Designing a minibinder against a polyketide cyclase family protein

The target is a polyketide cyclase / dehydrase and lipid transport protein from Alphaproteobacteria, or possibly one domain of it.

Target sequence: MQFSAQEDIEVPIDTVFAMVGDFERFERMALRRGIDVRRISGAAVPQVGTTWETEFKLRGKPRQITVVITECDRPSLMRFQASSKGMNGDTVIEFLALSQRRTRLSIETALGAKTLPARLLLQSLKLGQSRFRRQFQTRLSEFARELEERHLHGT

Starting binder: VLSLKEAAKEIVNGTNIELFYRYAYRSIYSKWERVTNADDDDDDDDDDDGGWSRFFLSILALILYVFTFADELDEAVEEVEEELEEEEE

Structure prediction before any mutation:
């Protein structure tokens, strides 16, 4: 199962990459939303091998999910892989400089199942895939516009 | 409203798989949508612009909700299968 979104942003590629790579800011926001995210390996800057342990409780006992950066080609690419007992996930973020002041940000998330119940869960989500894709695109567009505003006010 | 055990029974018994699909979709989508549309994204966030982080948090939340639900469902299915074996004696 796959979700993708793409947006053109009137911000230089190095700035877009740095904003996406601000993991400390992201970690603080996740913790405020009740998501226990702990970076157990990696430097302050994005690099291969940066690893988070996340702990999340839906209704039963807490579950651990590990997220790892598996590719990082600055300023063009970040790739994250996530895994649990029943699932795996792969997120690729691509940055393309359209000009010195304009960047194309492309994001693709692919979810895979390791068990039959997880496979059936993914089939359920596929029935609503267009709604997920539309929401992803809407949220990415909102991010792009806010990033542009911050860049203008910060320069 | 289905419970997790009722959803697991639909997987094991296969009697009404459409109820499972609706339950699973609602359980994931509604929670994920709440994170992306957070009622207080305008108000109380100390870190300023929930909009800038809302997209990336929505990806993480989707992963966390889906992966956690899948693991809970796997365990519930195992429990239902064990109960059925005991009843078939």
């Amino acid at each position: 199962m796959q979700f993708s979104a793409q947006e053109d942003i009137e911000v230089p590629i190095d700035t877009v990459f740095a904003m996406v790579g601000d993991f400390e800011r992201f970690e603080r926001m996740a913790l405020r939303r009740g998501i226990d995210v702990r970076r157990i390996s990696g430097a302050a800057v994005p690099q291969v091998g940066t690893t988070w342990e996340t702990e999340f409780k839906l209704r039963g006992k807490p579950r651990q999910i590990t997220v790892v950066i598996t590719e990082c080609d600055r300023p063009s690419l970040m790739r994250f892989q996530a895994s649990s007992k029943g699932m795996n996930g792969d997120t690729v973020i691509e940055f393309l400089a359209l000009s010195q002041r304009r960047t194309r940000l492309s994001i693709e998330t692919a979810l895979g199942a390791k068990t039959l119940p997880a496979r059936l869960l993914l089939q359920s989500l596929k029935l609503g895939q267009s709604r997920f894709r539309r929401q992803f695109q809407t949220r990415l567009s909102e991010f792009a516009r806010e990033l542009e505003e911050r860049h203008l006010h910060g320069t | 409203v289905l419970s997790l055990k009722e959803a697991a029974k639909e997987i094991v018994n296969g009697t009404n798989i459409e109820l499972f699909y609706r339950y699973a979709y609602r359980s994931i989508y509604s929670k994920w949508e709440r994170v992306t549309n957070a009622d207080d994204d305008d108000d109380d966030d100390d870190d300023d612009d929930g909009g800038w982080s809302r997209f990336f948090l929505s990806i993480l939340a989707l992963i966390l909700y889906v992966f956690t639900f899948a693991d809970e469902l796997d365990e519930a299915v195992e429990e239902v299968e064990e109960e059925l074996e005991e009843e078939e004696e």

All structures and binding effects described here are computed predictions, with no laboratory measurement behind them.

Round 1. Problem: The starting binder is the first incumbent, the design to beat. In its third helix, F56 lies among target V20, F26, I93, I107 and F143, and L64 meets target I35, F56 and I65. Loop residue D46 has no lasting partner. What does D46P+F56L+L64Q do? Solution: The modelled interface is about as good as before, and the incumbent stays. L56 keeps only target F26, while Q64 gives up target I35 and hydrogen-bonds to target T54. New contacts from the binder's acidic stretch, including a salt bridge from D45 to target R32, may offset the lost packing.

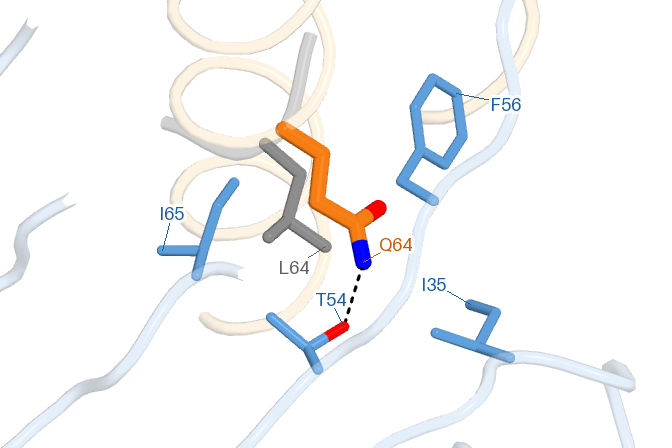
L64Q beside target I35, T54, F56 and I65, with the old side chain gray, the new one orange and target residues blue. Dashes in these pictures mark polar contacts in a single prediction; the text counts only contacts that most of the models share.

Round 2. Problem: Binder I17 grazes target L120, L57 rests against target M29, A30 and R33, and L73 covers target P117. How does I17V+L57M+L73F fare? Solution: It is expected to hurt, and is dropped. V17 loses its slight contact, M57 lets go of target M29, and F73 finds nothing beyond P117. Binder Y21 and Y25 also lose their backbone hydrogen bonds to target S124, suggesting that the second helix sits less well.

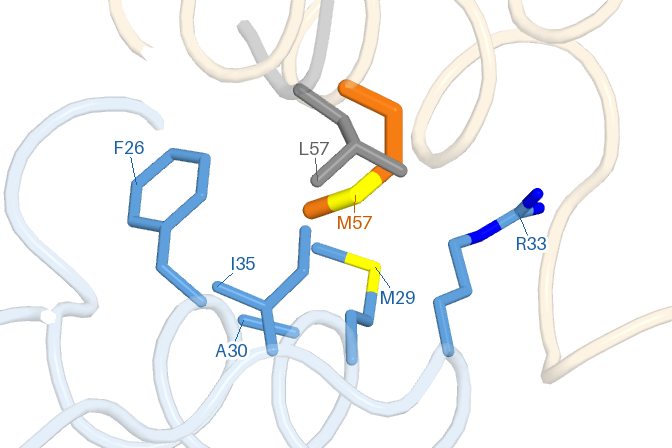
L57M with target F26, M29, A30, R33 and I35.

Round 3. Problem: Binder Y21 hydrogen-bonds to target Q123 and lies along S124 and L127. W32 meets target F132, Q135 and F136, and F69 touches target L58 and L121. What follows from Y21F+W32Y+F69A? Solution: The modelled interface deteriorates, and the incumbent stands. The binder can no longer be placed with confidence, so its new contacts are unknown. Removing a hydroxyl, shrinking one ring system and deleting another could each contribute.

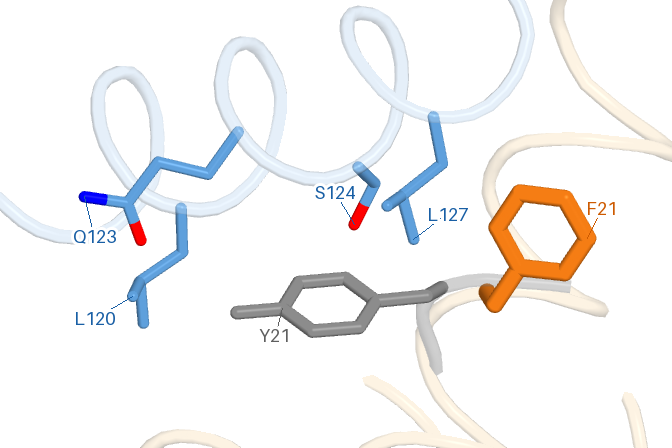
Y21F with target L120, Q123, S124 and L127.

Round 4. Problem: Binder Y23 hydrogen-bonds to target R59, F67 nestles among target I65, A82, S83, S84, M87 and N88, and L73 sits on target P117. What about Y23F+F67Y+L73F? Solution: This set is expected to hurt badly and is discarded. No reliable arrangement of the complex emerges. F73 allowed one in round 2, so suspicion leans toward the hydroxyl lost at 23 or the one added in the close surroundings of 67.

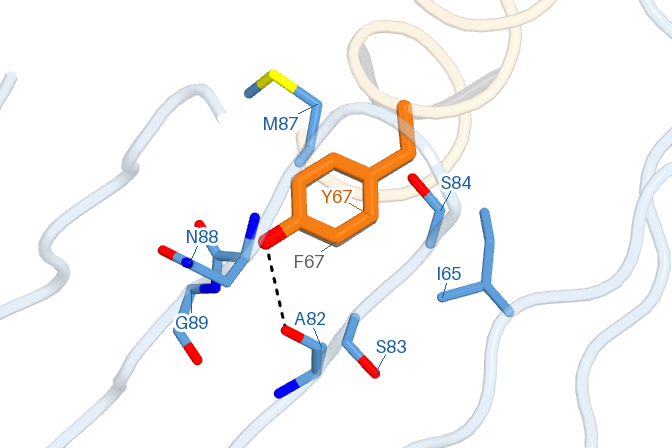
F67Y with target I65, A82, S83, S84, M87 and N88.

Round 5. Problem: In the binder's second helix, Y25 lies against target L125, G128 and F132, with a backbone hydrogen bond to S124, while R34 has no regular partner. D74 touches target P117 and hydrogen-bonds to target T115. Where does Y25Q+R34A+D74E lead? Solution: The modelled interface improves, and this design becomes the incumbent. Q25 hydrogen-bonds to the backbone of target S124, and binder Y29 now reaches target L125 and G128, bonding to the L125 backbone. E74 keeps its neighbors but not its hydrogen bond. Removing one ring may let the next settle against the target helix, though no substitution is tested alone.

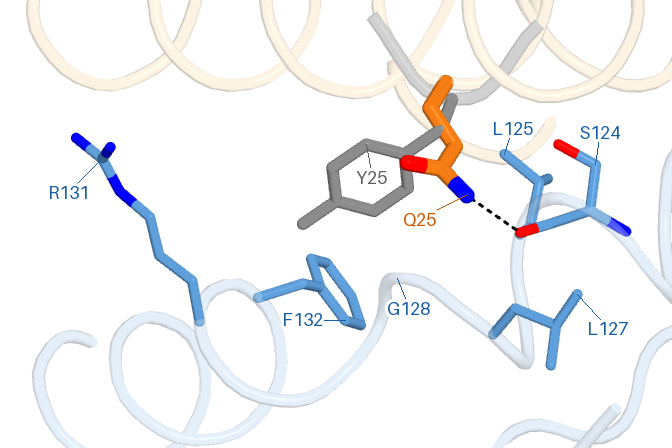
Y25Q with target S124, L125, G128 and F132.

Round 6. Problem: Binder S58 makes no consistent contact, L62 sits against target F3 and F132, and Y65 leans on target F56. How does S58E+L62K+Y65L compare? Solution: It is expected to hurt, so the incumbent remains. E58 gains a salt bridge to target R139 and L65 still meets target F56, but K62 leaves target F3 and only brushes F132 and Q135. A charged lysine probably suits this aromatic patch poorly.

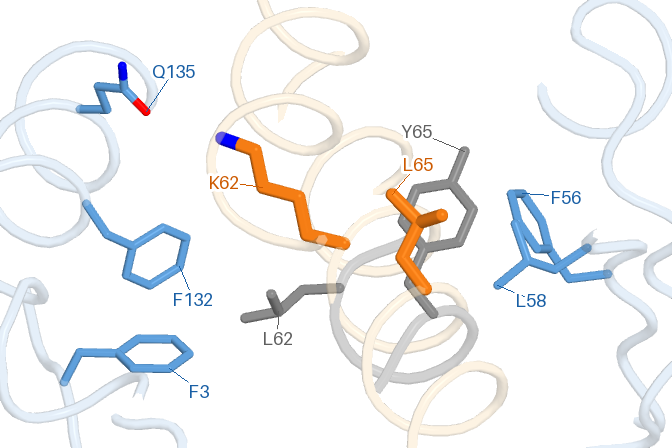
L62K and Y65L with target F3, F56, L58, F132 and Q135.

Round 7. Problem: Binder R54 is near the similarly charged target R33. F55 lies among target I107, F136, R139 and L140, and I63 lightly contacts target I65, A82, T91 and L111. What comes of R54E+F55Y+I63R? Solution: The modelled interface deteriorates sharply, and the set is rejected. Yet E54 forms salt bridges with target R33 and R139, Y55 keeps the same neighbors, and R63 hydrogen-bonds to target T91. The likeliest cost is placing arginine's bulk and charge in a mostly nonpolar space.

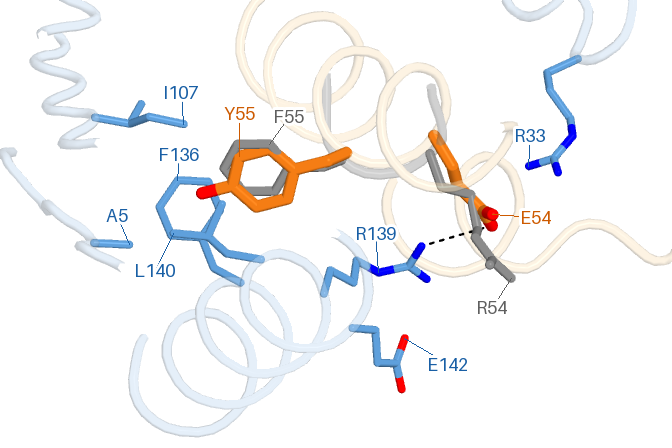
F55Y and R54E with target R33, I107, F136, R139 and L140.

Round 8. Problem: Late in the binder's third helix, F69 touches target L58 and L121, A70 meets target M87 and A118, and V77 rests on target P117. What is the effect of F69I+A70V+V77Y? Solution: A large loss of binding is expected, and nothing is kept. I69 retains its partners, V70 adds target G86 and L121, and Y77 only skims target L116 and P117. These contacts hardly explain so large a drop. Adjacent beta-branched residues, which fork close to the backbone, may fit this helix poorly.

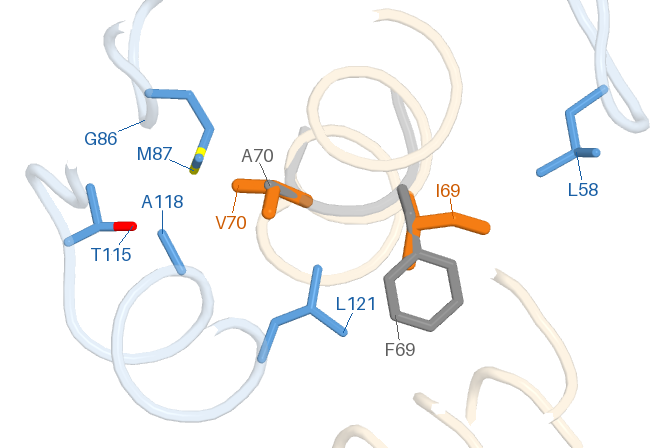
A70V and F69I with target L58, G86, M87, A118 and L121.

Round 9. Problem: Binder S58 is still without a partner, L62 meets target F3 and F132, L64 meets target I35, F56 and I65, and A70 meets target M87 and A118. What does S58T+L62F+L64I+A70N bring? Solution: The set is expected to help and takes over as incumbent. F62 extends to target M1 and L111, I64 adds target T54, and T58 brushes target F136. N70 reaches target L121 and hydrogen-bonds to the backbone of A118. Fuller nonpolar packing and a well-placed amide plausibly share the gain.

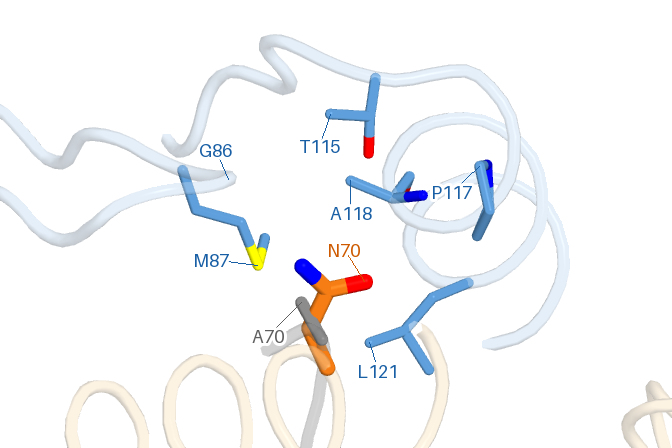
A70N with target M87, A118 and L121.

Round 10. Problem: Binder N37 hydrogen-bonds to target R139, F55 touches target I107, F136, R139, L140 and F143, and L60 touches target F26. How does N37V+F55Y+L60I turn out? Solution: The modelled interface holds level, leaving the incumbent in place. V37 loses the hydrogen bond, I60 keeps F26, and Y55 trades target F143 for a hydrogen bond to the F136 backbone. Tyrosine seems tolerable at 55, which strengthens the suspicion of I63R in round 7.

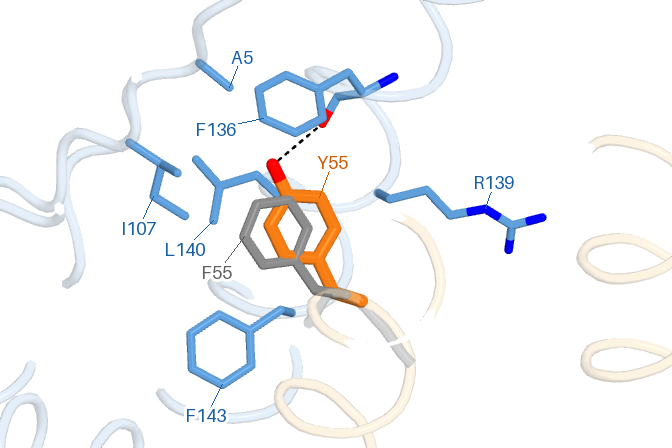
F55Y with target I107, F136, R139, L140 and F143.

Round 11. Problem: Binder G51 makes a backbone hydrogen bond to target E146, and R54 touches target M29 near the positive R139. I63 is in loose contact with target I65, A82, T91, T109 and L111. What happens with G51I+R54D+I63V? Solution: Little change in binding is expected, and the incumbent stays. I51 has no stable partner, D54 forms a salt bridge to target R33, and V63 still grazes target I65, A82 and L111. The charge reversal brings no net gain, perhaps because water competes for the pair, and a smaller nonpolar residue appears acceptable at 63.

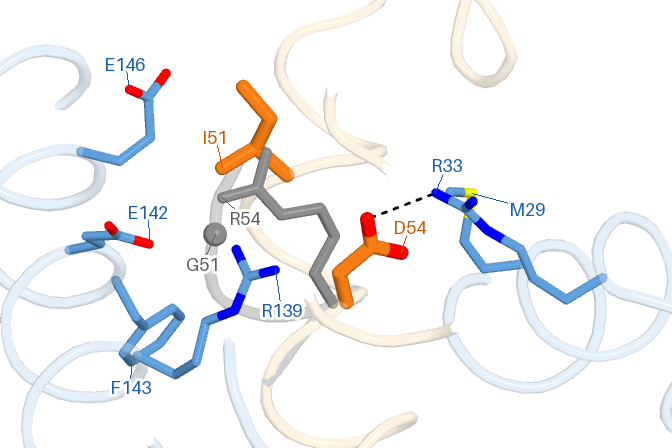
R54D and G51I with target M29, R33, R139 and E146.

Round 12. Problem: Binder Y29 hydrogen-bonds to the backbone of target L125 and lies along G128, Q129 and F132. T58 grazes target F136, and V66 touches target M87 and L125. How does Y29L+T58A+V66I perform? Solution: The modelled interface deteriorates greatly, and the set is abandoned. A58 and I66 keep their predecessors' partners, whereas L29 loses the hydrogen bond along with target G128 and Q129. That points to the tyrosine, whose flat ring and hydroxyl leucine cannot mimic, although the other substitutions may contribute.

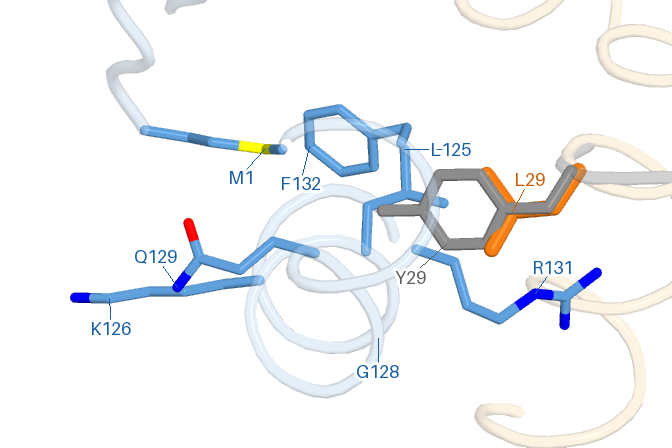
Y29L with target L125, G128, Q129 and F132.

Round 13. Problem: Binder Y23 hydrogen-bonds to target R59, D47 forms a salt bridge with target R32, and E75 pairs with target K61 and R63. What results from Y23E+D47Y+E75V? Solution: These substitutions are expected to hurt and are not carried forward. E23 finds no regular partner, Y47 skims target R150, and V75 touches target R59 and K61 without a charge to offer. Binder I11 and F20 also lose target L120, which Y21 picks up. The missing polar links probably outweigh the new packing.

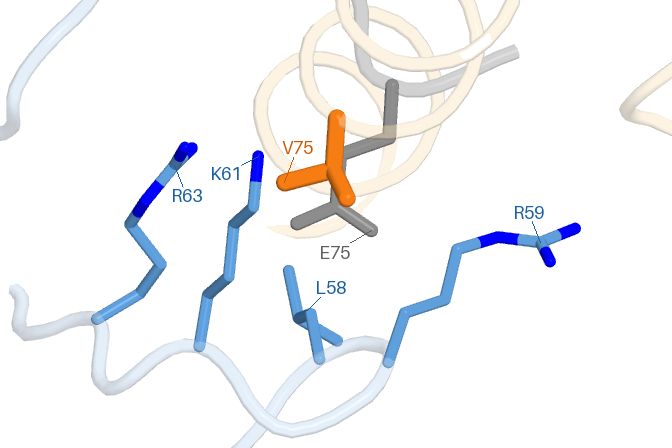
E75V with target R59, K61 and R63.

Round 14. Problem: Binder F20 covers target L120 and L121, and F55 sits by target I107, F136 and F143. F67 occupies its niche among target I65, A82, S84, M87 and L111, and E75 pairs with target K61 and R63. What does F20Y+F55Y+F67H+E75S do? Solution: The incumbent survives, because the modelled interface deteriorates. Y20 and Y55 hydrogen-bond to the backbones of target L121 and F136, respectively. H67 bonds to target S84 but loses L111, and S75 has no salt bridges. Since F55Y was tolerated in round 10, the more polar ring at 67 and the missing charge at 75 are likelier causes, with F20Y not excluded.

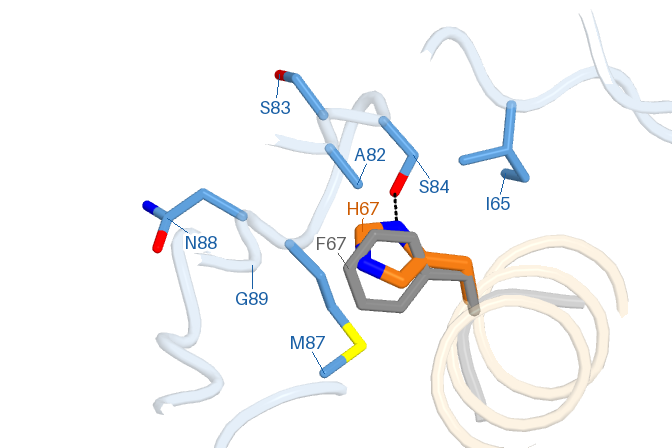
F67H with target I65, A82, S83, S84, M87 and N88.

Round 15. Problem: E10, in the binder's first helix, has no lasting target contact. K31 touches target L58, and I59 touches target I107 and F136. How does E10M+K31R+I59L fare? Solution: It is expected to help, giving a new incumbent. M10 also lacks a partner, R31 keeps L58, and L59 exchanges target I107 for F3. Binder I11 gains target P117, and D43 pairs with target R33. These modest shifts leave the cause uncertain, though leucine's greater preference for helices may play a part.

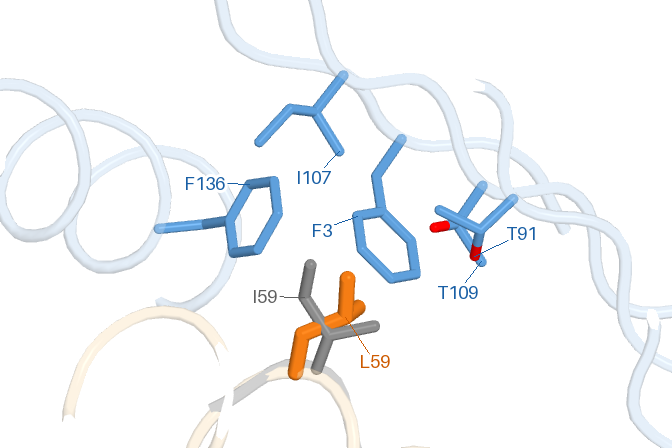
I59L with target F3, I107 and F136.

Round 16. Problem: Near the start of the binder's third helix, D48 grazes target R150, G50 grazes target M29, and S53 rests against that same methionine. What follows from D48E+G50P+S53T? Solution: The modelled interface is essentially unchanged, and the incumbent is retained. E48 makes a backbone hydrogen bond to target R150, which P50 also touches, while T53 only brushes target R25, F26 and M29. Binder D43 and L57 lose target R33, so gains and losses may cancel.

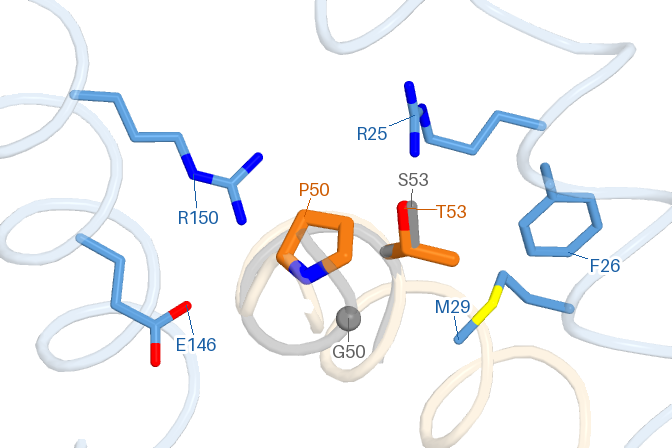
S53T and G50P with target R25, F26, M29 and R150.

Round 17. Problem: Binder S27 has no consistent partner, S53 touches target M29, and D71 lies against target R63. What comes of S27T+S53A+D71E? Solution: This is expected neither to help nor to hurt, so the incumbent stays. T27 remains unpartnered and A53 keeps M29, suggesting that the serine hydroxyl is dispensable there. The longer E71 forms a salt bridge with target R63, but binder D43 loses its own with target R33, perhaps an even trade.

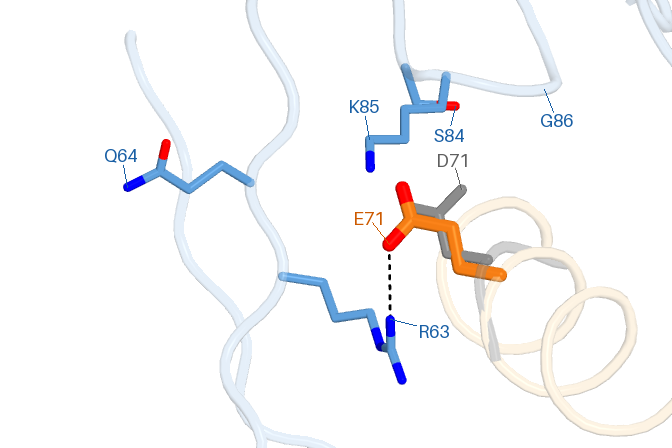
D71E with target R63, S84, K85 and G86.

Round 18. Problem: Binder I11 touches target P117 and L120, and W32 touches target F132 and Q135. E33 lies by target Q135 and pairs with R131, while T68 meets target F56, L58 and R63. Where does I11V+W32F+E33Q+T68S lead? Solution: The modelled interface deteriorates, and the set is dropped. V11 keeps its partners, but F32 loses target Q135, Q33 replaces the salt bridge with a hydrogen bond to Q135, and S68 retains only target R63. Several small losses of surface and charge probably add up.

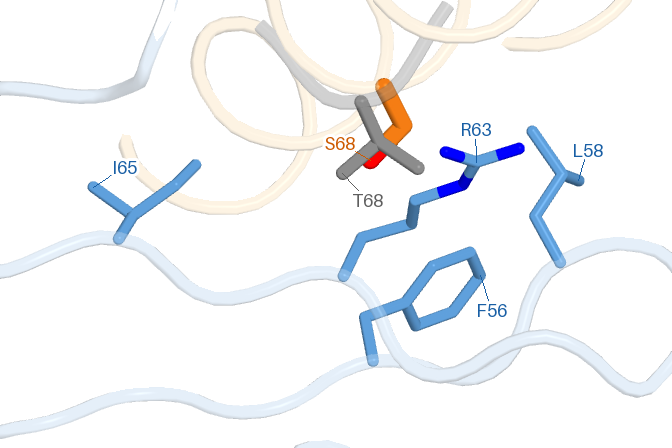
T68S with target F56, L58, R63 and I65.

The best design overall is the incumbent from round 15, which carries Y25Q+R34A+D74E, S58T+L62F+L64I+A70N and E10M+K31R+I59L. Its interface is modelled with confidence and is predicted to be far better than the starting one.

Final binder: VLSLKEAAKMIVNGTNIELFYRYAQRSIYSRWEAVTNADDDDDDDDDDDGGWSRFFLTLLAFIIYVFTFNDELEEAVEEVEEELEEEEE

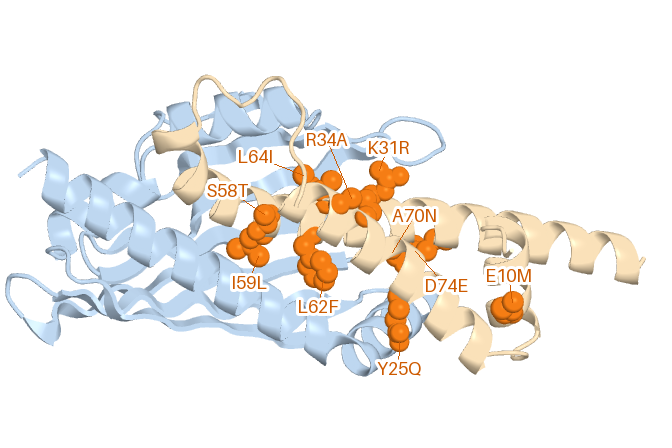
The final complex, with the target pale blue, the binder pale orange and the side chains that differ from the start as orange spheres.

What does this target want from a binder? The predictions favor a largely nonpolar third helix, although every preference is inferred from substitutions made in groups. Binder F55, L59 and F62 cover the patch around target F3, F132 and F136, I64 meets target F56 and I65, and F67 lies by target A82 and M87. Position 55 also accepts tyrosine, and 63 seems to need a modest nonpolar side chain. Binder W52 and F56 sit against target F143, though a set containing F56L is tolerated. The best models keep the large rings of W32 and F69.

The favored polar residues have specific partners. Binder Q25, Y29 and N70 hydrogen-bond to the target backbone at S124, L125 and A118, respectively, while glutamates at 33 and 75 meet target R131 and R63.

The predictions argue against positive charges at binder positions 62 and 63, more polar rings at 67, smaller side chains at 29, 32 and 69, and the loss of Y23 or E75. New salt bridges from 54, 58 or 71 come with no net predicted gain, so preserving nonpolar fit and backbone hydrogen bonds looks more valuable than adding charge pairs.